The target is an FBD domain-containing protein from Pentapetalae, possibly a single domain of it.

Target sequence: MIPLFSISYLLQYLAIGFVPGKLPNPCFNLNYLSIRINFNDVDEVLTALCLLRSSPNLQELEVLGRPEEQTAEETVINFREDDQWSCHQLRLVKILGISGIKPELNFINLLLSTSPVLEKMTVKPASNNGGWELLKELLRFRRASVQAEIIYLDP

Starting minibinder sequence: MKKLYIDLNGNLSPDVKEYYDKQKKKAEAEMEKLGFSELKKKKGRTVQLMIMIVIIADWLQKNQ

The two are predicted to dock like this:
Amino acid sequence: MIPLFSISYLLQYLAIGFVPGKLPNPCFNLNYLSIRINFNDVDEVLTALCLLRSSPNLQELEVLGRPEEQTAEETVINFREDDQWSCHQLRLVKILGISGIKPELNFINLLLSTSPVLEKMTVKPASNNGGWELLKELLRFRRASVQAEIIYLDP
Amino acid sequence: MKKLYIDLNGNLSPDVKEYYDKQKKKAEAEMEKLGFSELKKKKGRTVQLMIMIVIIADWLQKNQ
């Protein structure tokens, strides 16, 4: 019954073309999440953000990229920078299997800027293609956490 | 704590998969009753991912 009510509510949002920013009920019991994201699909990215915004006690996040479909153009998405949203307890992040495309970089930048207690972010790309450019972008990102360590691993 | 996998073309966490499969059938039936069949054709991946997240969030509340 509760899932069916939440699904009806969700479907009304989607019918008007809108991915909700939060779930109706927070996932207070979610402390560790591993999620696979196709970063060439804006709706998957927005859905992942919805889950993150709905998980206030999340401490560890693992994100696995997927093999991208061919040629995803126009992937620029306005991530809403909500001053009220922060990943207040997120301490450890792993970003695996990415290639350094702009939606992936924007997602990493968002995590670094909204995670004030982040201790470590590990980045492991899918291949060496574009790894130097990925590293240069990682060096530019500002961090909400003064203690955050970014660790780059070979593929 | 178990890893929670969310992937439209991949695996769900094993401990939640049976619950998800059962609730998904109910959700799809309700979607048809409410007249949202066209939405599934238009935004099928997003609909499936959001339904999955709602069902998994419900499972987490009941099992933790």

All structures and binding outcomes here came from computational prediction, and none was measured in an experiment.

## Trial 1: Position 54

The first replacement was V to E at position 54, in the binder's second helix, where valine only grazed the target's S6, I7, L10 and L23.

The design ranked far better and became the running best. Glutamate lay against the target's I2, S6, L10 and P24 and hydrogen-bonded to S6. It probably helped by reaching a surface that valine had scarcely used, with a polar tip suited to the serine.

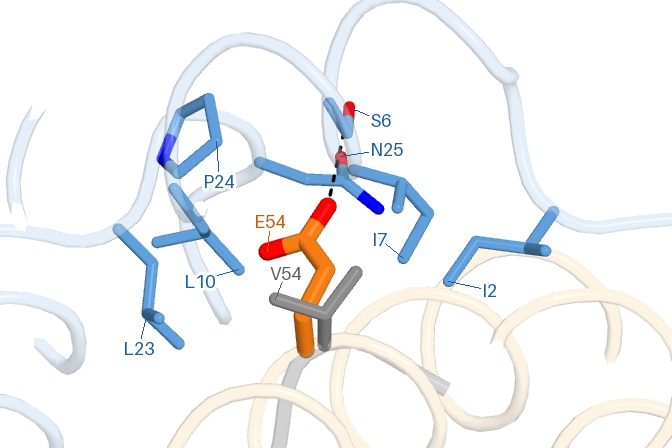
V to E at position 54 near the target's I2, S6, L10 and P24, with the old side chain gray, the new one orange and target residues blue. Only one of the repeated predictions is pictured each time, with dashes for its possible hydrogen bonds; a bond that most other predictions lack is treated as absent in the text.

## Trial 2: Positions 54 and 58

This trial paired E to T at position 54 with D to N at position 58. The glutamate held the hydrogen bond to the target's S6, and the aspartate, one helical turn away, touched the target's I2.

The pair ranked worse than the running best. Threonine reached only the target's I7, while asparagine met the target's L4. Giving up both contacts with I2 and the bond to S6 may explain the drop.

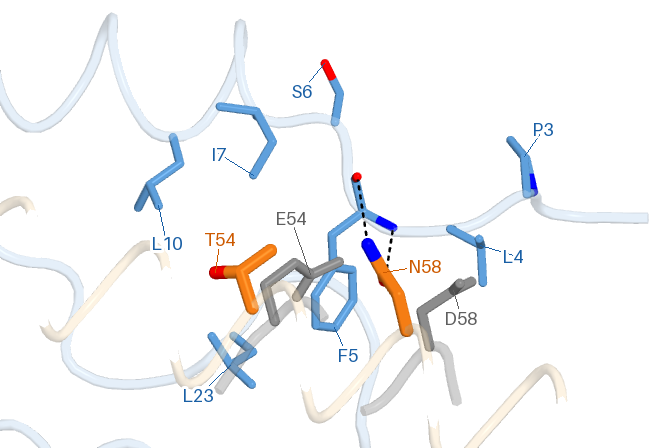
E to T at position 54 and D to N at position 58, with the target's L4, S6 and I7.

## Trial 3: Positions 4, 39, 47 and 49

The replacements were L to I at position 4, L to K at position 39, V to F at position 47 and L to K at position 49. On the binder's strand, L4 touched the target's L30 and L33. In the second helix, L39 met the target's L11, L14 and A15, V47 met L14, and L49 met D43, E44 and T47.

This combination ranked far worse. Isoleucine kept the strand's backbone hydrogen bonds but lost the target's L33, and the binder's K39 found no lasting partner. Phenylalanine added the target's L10, and K49 formed a salt bridge to the target's D41. The lost hydrophobic contacts plausibly outweighed these gains.

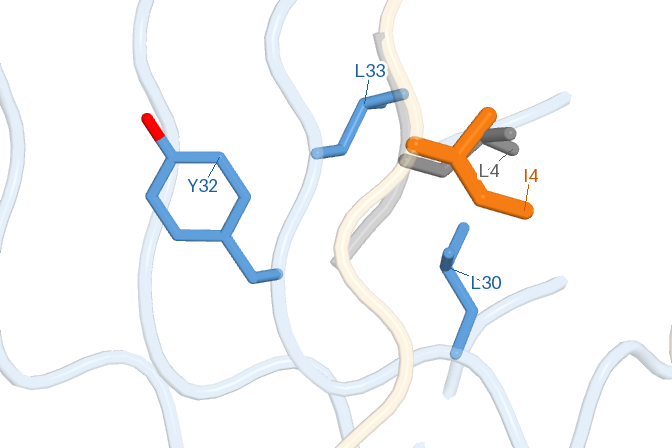
L to I at position 4, beside the target's L30, Y32 and L33.

## Trial 4: Positions 53 and 54

Next came I to M at position 53 and E to F at position 54. The isoleucine rested against the target's L23, T47, C50 and L51, and the glutamate against I2, S6, L10 and P24.

The result ranked worse. Methionine kept isoleucine's partners and added the target's P20, while phenylalanine spread across F5, L10, Y13, L23 and P24. The broader hydrophobic contact may not have repaid the loss of hydrogen bonds, both to the target's S6 and from the binder's Q23 to the target's I2.

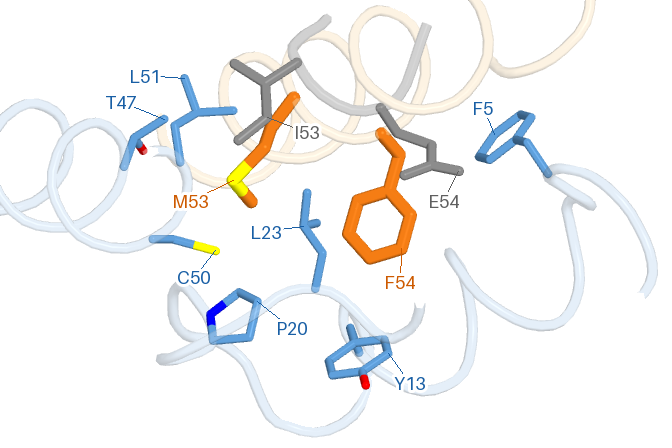
I to M at position 53 and E to F at position 54, among the target's F5, Y13, P20, L23 and L51.

## Trial 5: Positions 4, 49, 54 and 57

This trial combined L to V at positions 4 and 49, E to F at position 54 and A to V at position 57. The leucines touched the target's L30 and L33, and its D43, E44 and T47, respectively. Glutamate bonded to the target's S6, and alanine brushed L23, N25 and C27.

Together they ranked far worse. Phenylalanine again touched many residues, and the binder's V57 settled against the target's L23 and C27. However, V4 lost the target's L33, and V49 kept only T47. Valine may have been too short for both leucine sites.

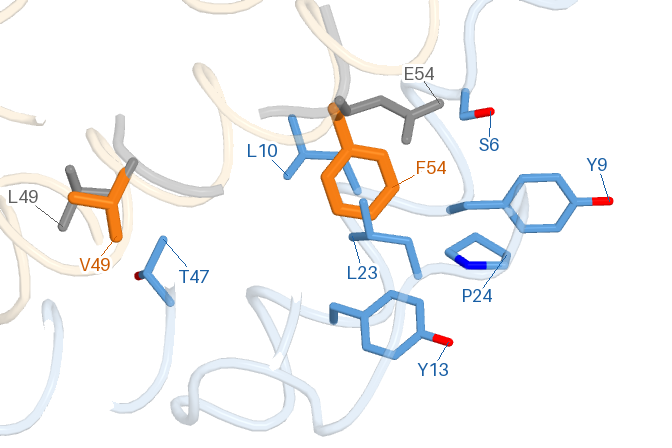
E to F at position 54 and L to V at position 49, with the target's Y9, L10, Y13 and T47.

## Trial 6: Positions 5, 30, 53 and 61

The binder received Y to L at position 5, E to R at position 30, I to W at position 53 and Q to R at position 61. Tyrosine touched the target's S34, glutamate its L4, and isoleucine its L23, T47, C50 and L51. Glutamine skimmed the target's N25 and N29.

The design ranked worse. Leucine still met S34, and the arginines hydrogen-bonded to the target's backbone at I2 and N25. Tryptophan kept only L23 and L51, and the binder's strand lost several contacts, so the large ring may have pried the surfaces apart.

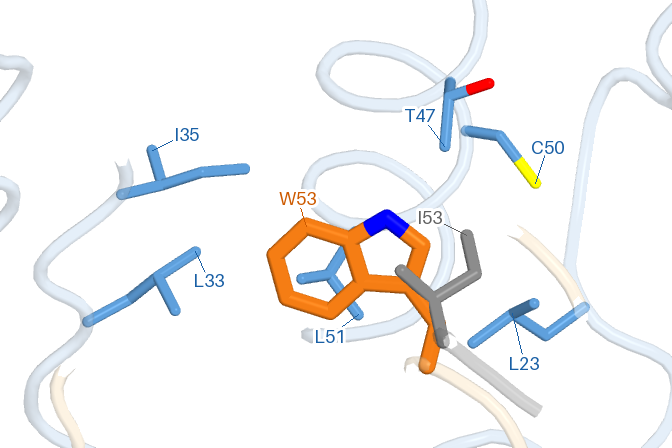
I to W at position 53, near the target's L23, T47, C50 and L51.

## Trial 7: Position 23

A single replacement, Q to V at position 23, changed a residue in the first helix that hydrogen-bonded to the backbone of the target's I2.

The ranking stayed about the same, so the running best was retained. Valine rested against I2 instead, suggesting that this hydrogen bond was dispensable, at least with a nonpolar contact in its place.

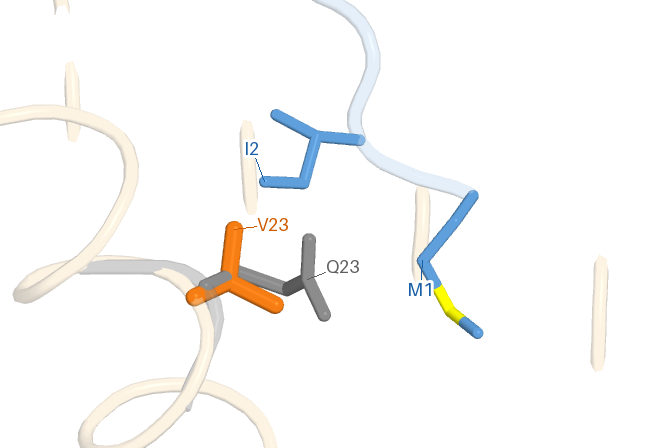
Q to V at position 23, beside the target's M1 and I2.

## Trial 8: Position 5

The replacement was Y to K at position 5, a strand residue touching the target's S34.

This design ranked about level with the running best and was not kept. Lysine also touched S34. Neighboring side chains on a strand point in opposite directions, so position 5 probably faced away from the hydrophobic residues met by positions 4 and 6, leaving it more tolerant.

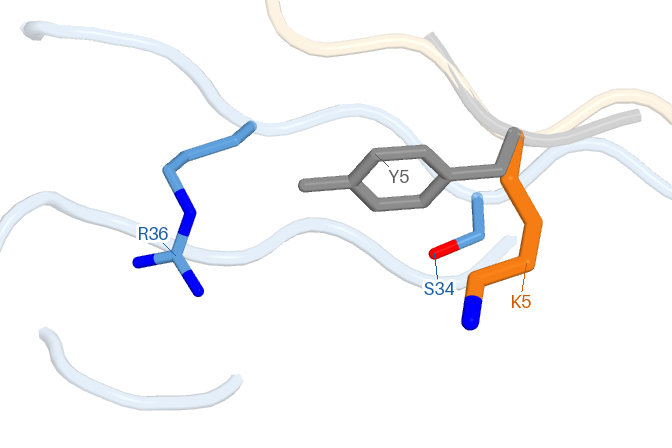
Y to K at position 5, with the target's S34 and R36.

## Trial 9: Positions 2, 6, 27 and 39

This trial made K to R at position 2, I to K at position 6, A to Y at position 27 and L to E at position 39. The binder's K2 and I6 paired with the target's backbone, at N31 and Y32 and at S34 and R36, and I6 also touched L33. Alanine met the target's I7, and leucine its L11, L14 and A15.

The design ranked far worse, and the prediction could not place it reliably on the target. With no contacts to inspect, any explanation is tentative, but two charges had entered hydrophobic sites and a large ring had replaced a methyl group.

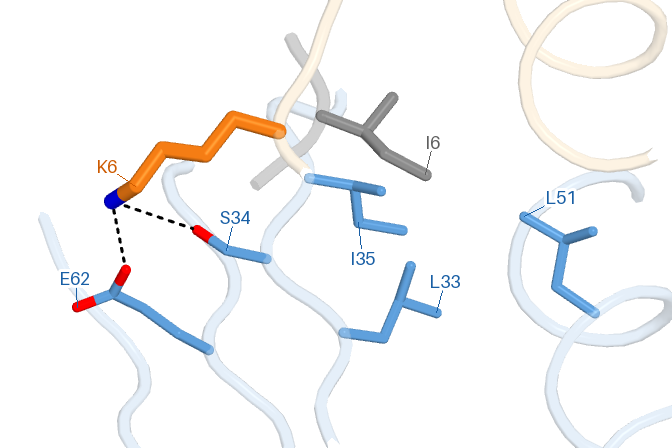
I to K at position 6, near the target's L33, S34, I35 and L51.

## Trial 10: Position 2

Here the replacement was K to F at position 2, where lysine made backbone hydrogen bonds with the target's N31 and Y32.

The ranking was essentially unchanged, and the running best stood. Phenylalanine preserved both bonds and added contact with the target's N29. This position seemed to contribute mainly through its backbone.

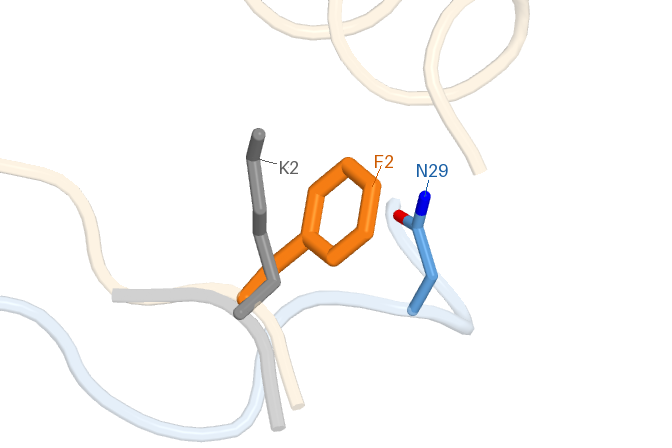
K to F at position 2, beside the target's N29.

## Trial 11: Positions 49, 55, 60 and 64

The replacements were L to K at position 49, I to M at position 55, L to S at position 60 and Q to N at position 64. The binder's L49 touched the target's D43, E44 and T47, and I55 touched I2. Its L60 met the target's C27 and L30 and bonded to N29, which Q64 also touched.

The set ranked far worse. Lysine formed a salt bridge with E44 but lost D43 and T47. Serine gained a hydrogen bond to N29 but lost L30, methionine had no stable partner, and asparagine hardly reached N29. The new polar bonds were probably poor compensation for so much lost packing.

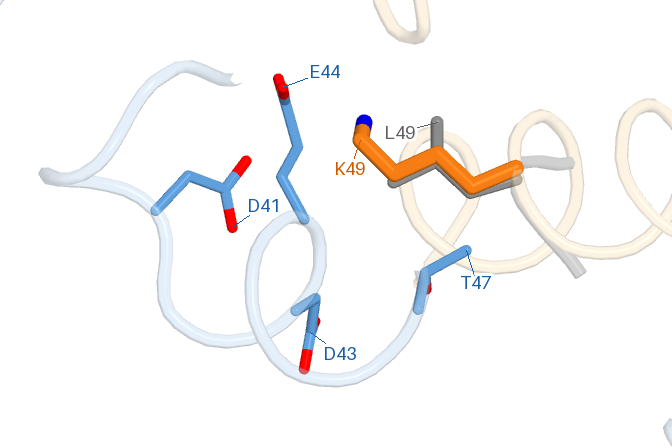
L to K at position 49, with the target's D41, D43, E44 and T47.

## Trial 12: Positions 27 and 58

This trial joined A to L at position 27 with D to E at position 58. Alanine touched the target's I7, and aspartate its I2.

These ranked worse. Leucine gained no partner beyond I7, the new glutamate made no consistent contact, and the binder's E54 lost its bond to the target's S6. One or both larger side chains may have disturbed the local fit.

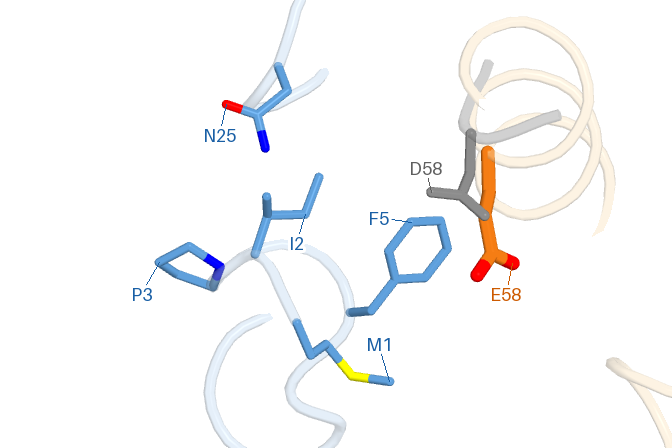
D to E at position 58, near the target's M1, I2, P3 and F5.

## Trial 13: Positions 2 and 55

The pair tested was K to D at position 2 and I to M at position 55. Lysine paired with the target's backbone at N31 and Y32, and isoleucine touched the target's I2.

The design ranked worse. Methionine kept I2, but aspartate lost the backbone bonds and only grazed Y32. Aspartate favors strands less than lysine or phenylalanine does, so it may have frayed this end of the pairing.

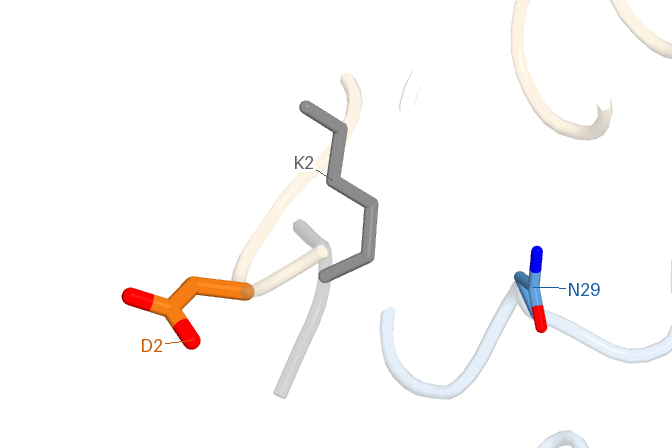
K to D at position 2, near the target's N29.

## Trial 14: Position 54

The only replacement was E to I at position 54, where glutamate touched the target's I2, S6, L10 and P24 and hydrogen-bonded to S6.

Isoleucine ranked worse. It met S6, I7 and L10 but lost I2, P24 and the hydrogen bond. Like valine and threonine, it branches close to the backbone, a shape that may fit poorly here and is less favorable in a helix.

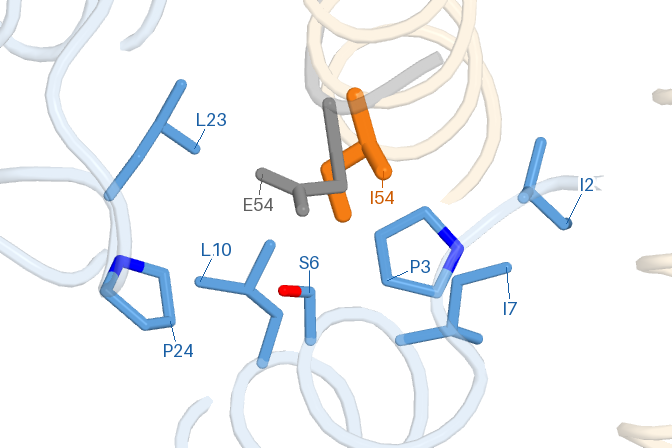
E to I at position 54, among the target's I2, S6, I7, L10 and P24.

## Trial 15: Positions 1 and 9

Two loop residues changed, M to S at position 1 and N to R at position 9. Methionine had only faint contact with the target's N31, and asparagine with its E44 and R66.

This design ranked better and became the running best. Serine sat against N31, and the binder's K2 gained a backbone bond to the target's N29. Arginine formed a salt bridge with the target's E68, despite lying against the like-charged R66. Firmer contact at either end of the binder's strand could account for the gain.

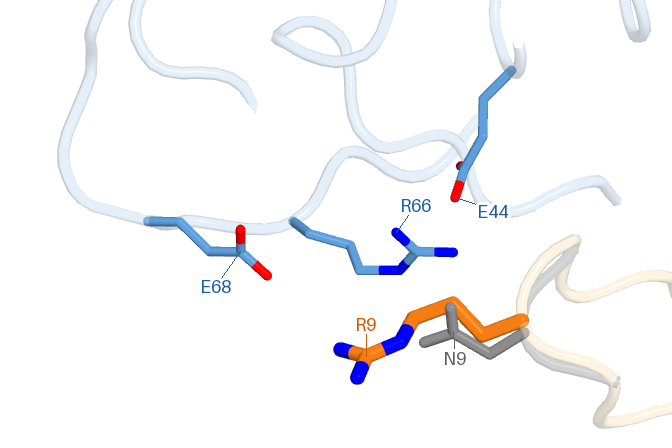
N to R at position 9, with the target's E44, R66 and E68.

## Trial 16: Positions 13, 23, 47 and 54

This trial brought S to D at position 13, Q to N at position 23, V to I at position 47 and E to A at position 54. Serine had no regular target partner, glutamine met the target's M1 and I2, and valine touched L14. Glutamate still met the target's I2, S6, L10 and P24.

The combination ranked better, and all four replacements entered the running best. The binder's D13 and N23 made no steady contacts, I47 kept the target's L14, and A54 touched I7. Meanwhile, the binder's A27 and E30 gained the target's L11, and M31 gained L14. Small, helix-friendly alanine may have let the helices settle differently, though no replacement was tested alone. The bond to S6 was evidently not essential in this setting.

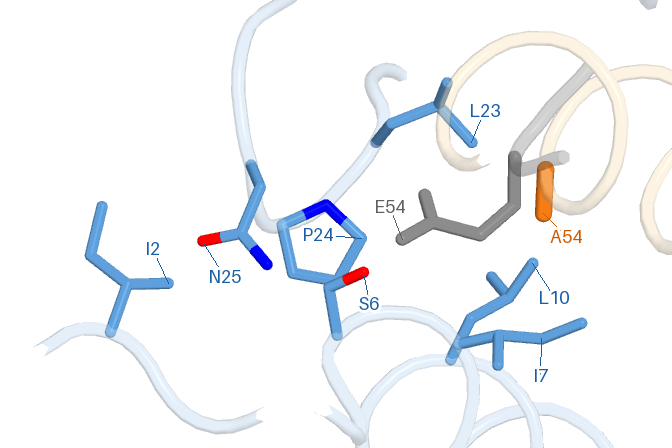
E to A at position 54, near the target's I2, S6, I7 and L10.

## Trial 17: Positions 7, 39, 49 and 54

The replacements were D to Q at position 7, L to V at position 39, L to R at position 49 and A to G at position 54. Aspartate touched the target's R36 and formed a salt bridge with R66. The leucines met the target's I16 and its D43, E44 and T47, respectively, and alanine met I7.

The design ranked far worse, and the binder shifted on the target. Glutamine lost both arginine partners, while valine and glycine made only glancing contacts. The binder's R49 formed salt bridges with the target's E44 and E69 but left D43 and T47. Several anchors probably weakened at once, and glycine may also have loosened the helix.

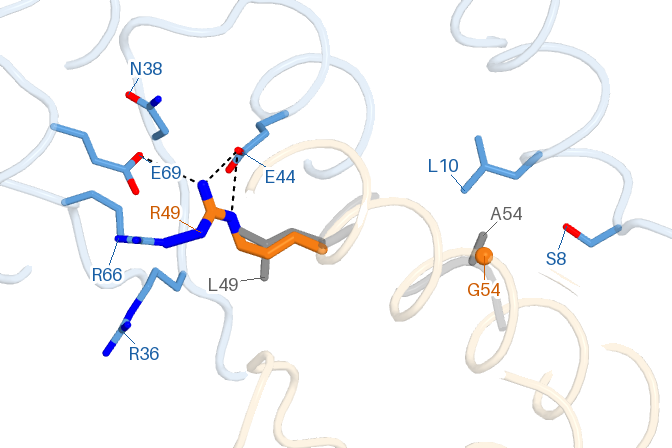
L to R at position 49 and A to G at position 54, with the old binder laid onto the new pose near the target's S8, L10, E44 and E69.

## Trial 18: Positions 4, 31, 49 and 60

This trial made L to Y at positions 4 and 49, M to N at position 31 and L to H at position 60. The binder's L4 touched the target's L30 and L33, and L49 its D43, E44 and T47. Methionine covered the target's L11, L14 and A15, while the binder's L60 met N29 and L30.

The result ranked far worse and was discarded. The binder's Y49 kept the same partners, but Y4 lost the target's L33, asparagine retained only L11, and histidine only L30. Thinner hydrophobic coverage was a likely cause.

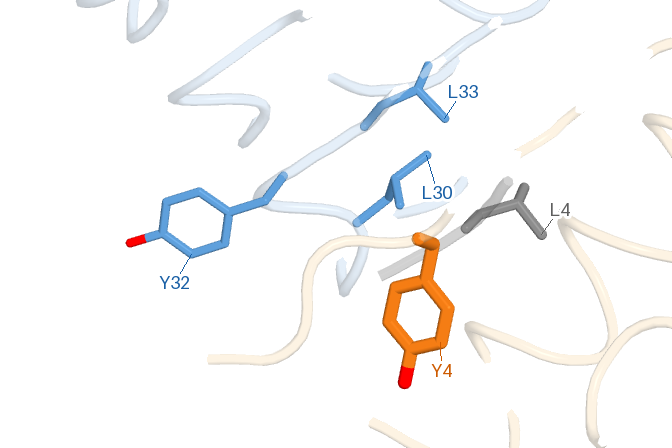
L to Y at position 4, beside the target's L30, Y32 and L33.

## What the predictions favor

The overall best design came from trial 16. It ranked far better than the start and had a confidently predicted interface. It carried six replacements: M to S at position 1, N to R at 9, S to D at 13, Q to N at 23, V to I at 47 and V to A at 54.

Final sequence: SKKLYIDLRGNLDPDVKEYYDKNKKKAEAEMEKLGFSELKKKKGRTIQLMIMIAIIADWLQKNQ

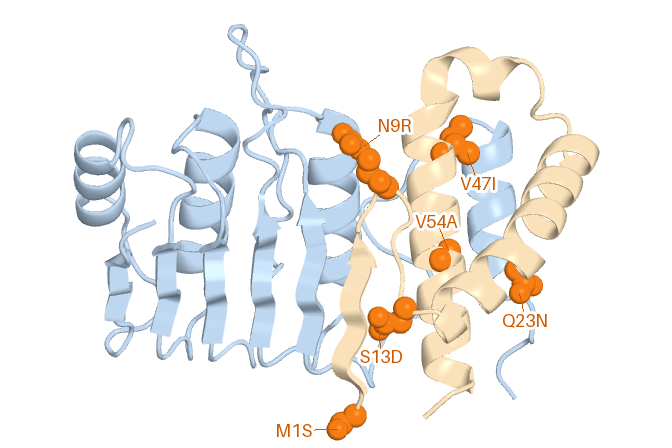
The final complex, with the target pale blue, the binder pale orange and side chains that differ from the start as orange spheres.

The predictions favor a binder strand paired with the target's Y32 to R36, with leucine at position 4 and isoleucine at 6 covering the target's L30, L33 and I35. Every replacement at position 4 lost L33. Position 5 accepted lysine and position 2 phenylalanine, whereas aspartate at 2 looked unfavorable. Just beyond, the binder's D7, R9 and R45 formed salt bridges in the final model with the target's R66, E69, and D41 and E44, respectively.

On the helices, the predictions favor hydrophobic side chains of moderate size. The binder's M31, L39, I47 and M50 covered the target's surface from L11 to P20, I53 sat among L23, T47, C50 and L51, and L60 met L30. Position 49 is best left as leucine despite its acidic neighbors. Every design that changed it ranked far worse, even with new salt bridges, although each carried other replacements too.

At position 54, the predictions favor glutamate reaching the target's S6, or alanine in the final combination, over branched or aromatic side chains. The moves to avoid appear to be putting charges into hydrophobic sites, shortening leucines that already fit, and adding large rings merely to touch more of the target.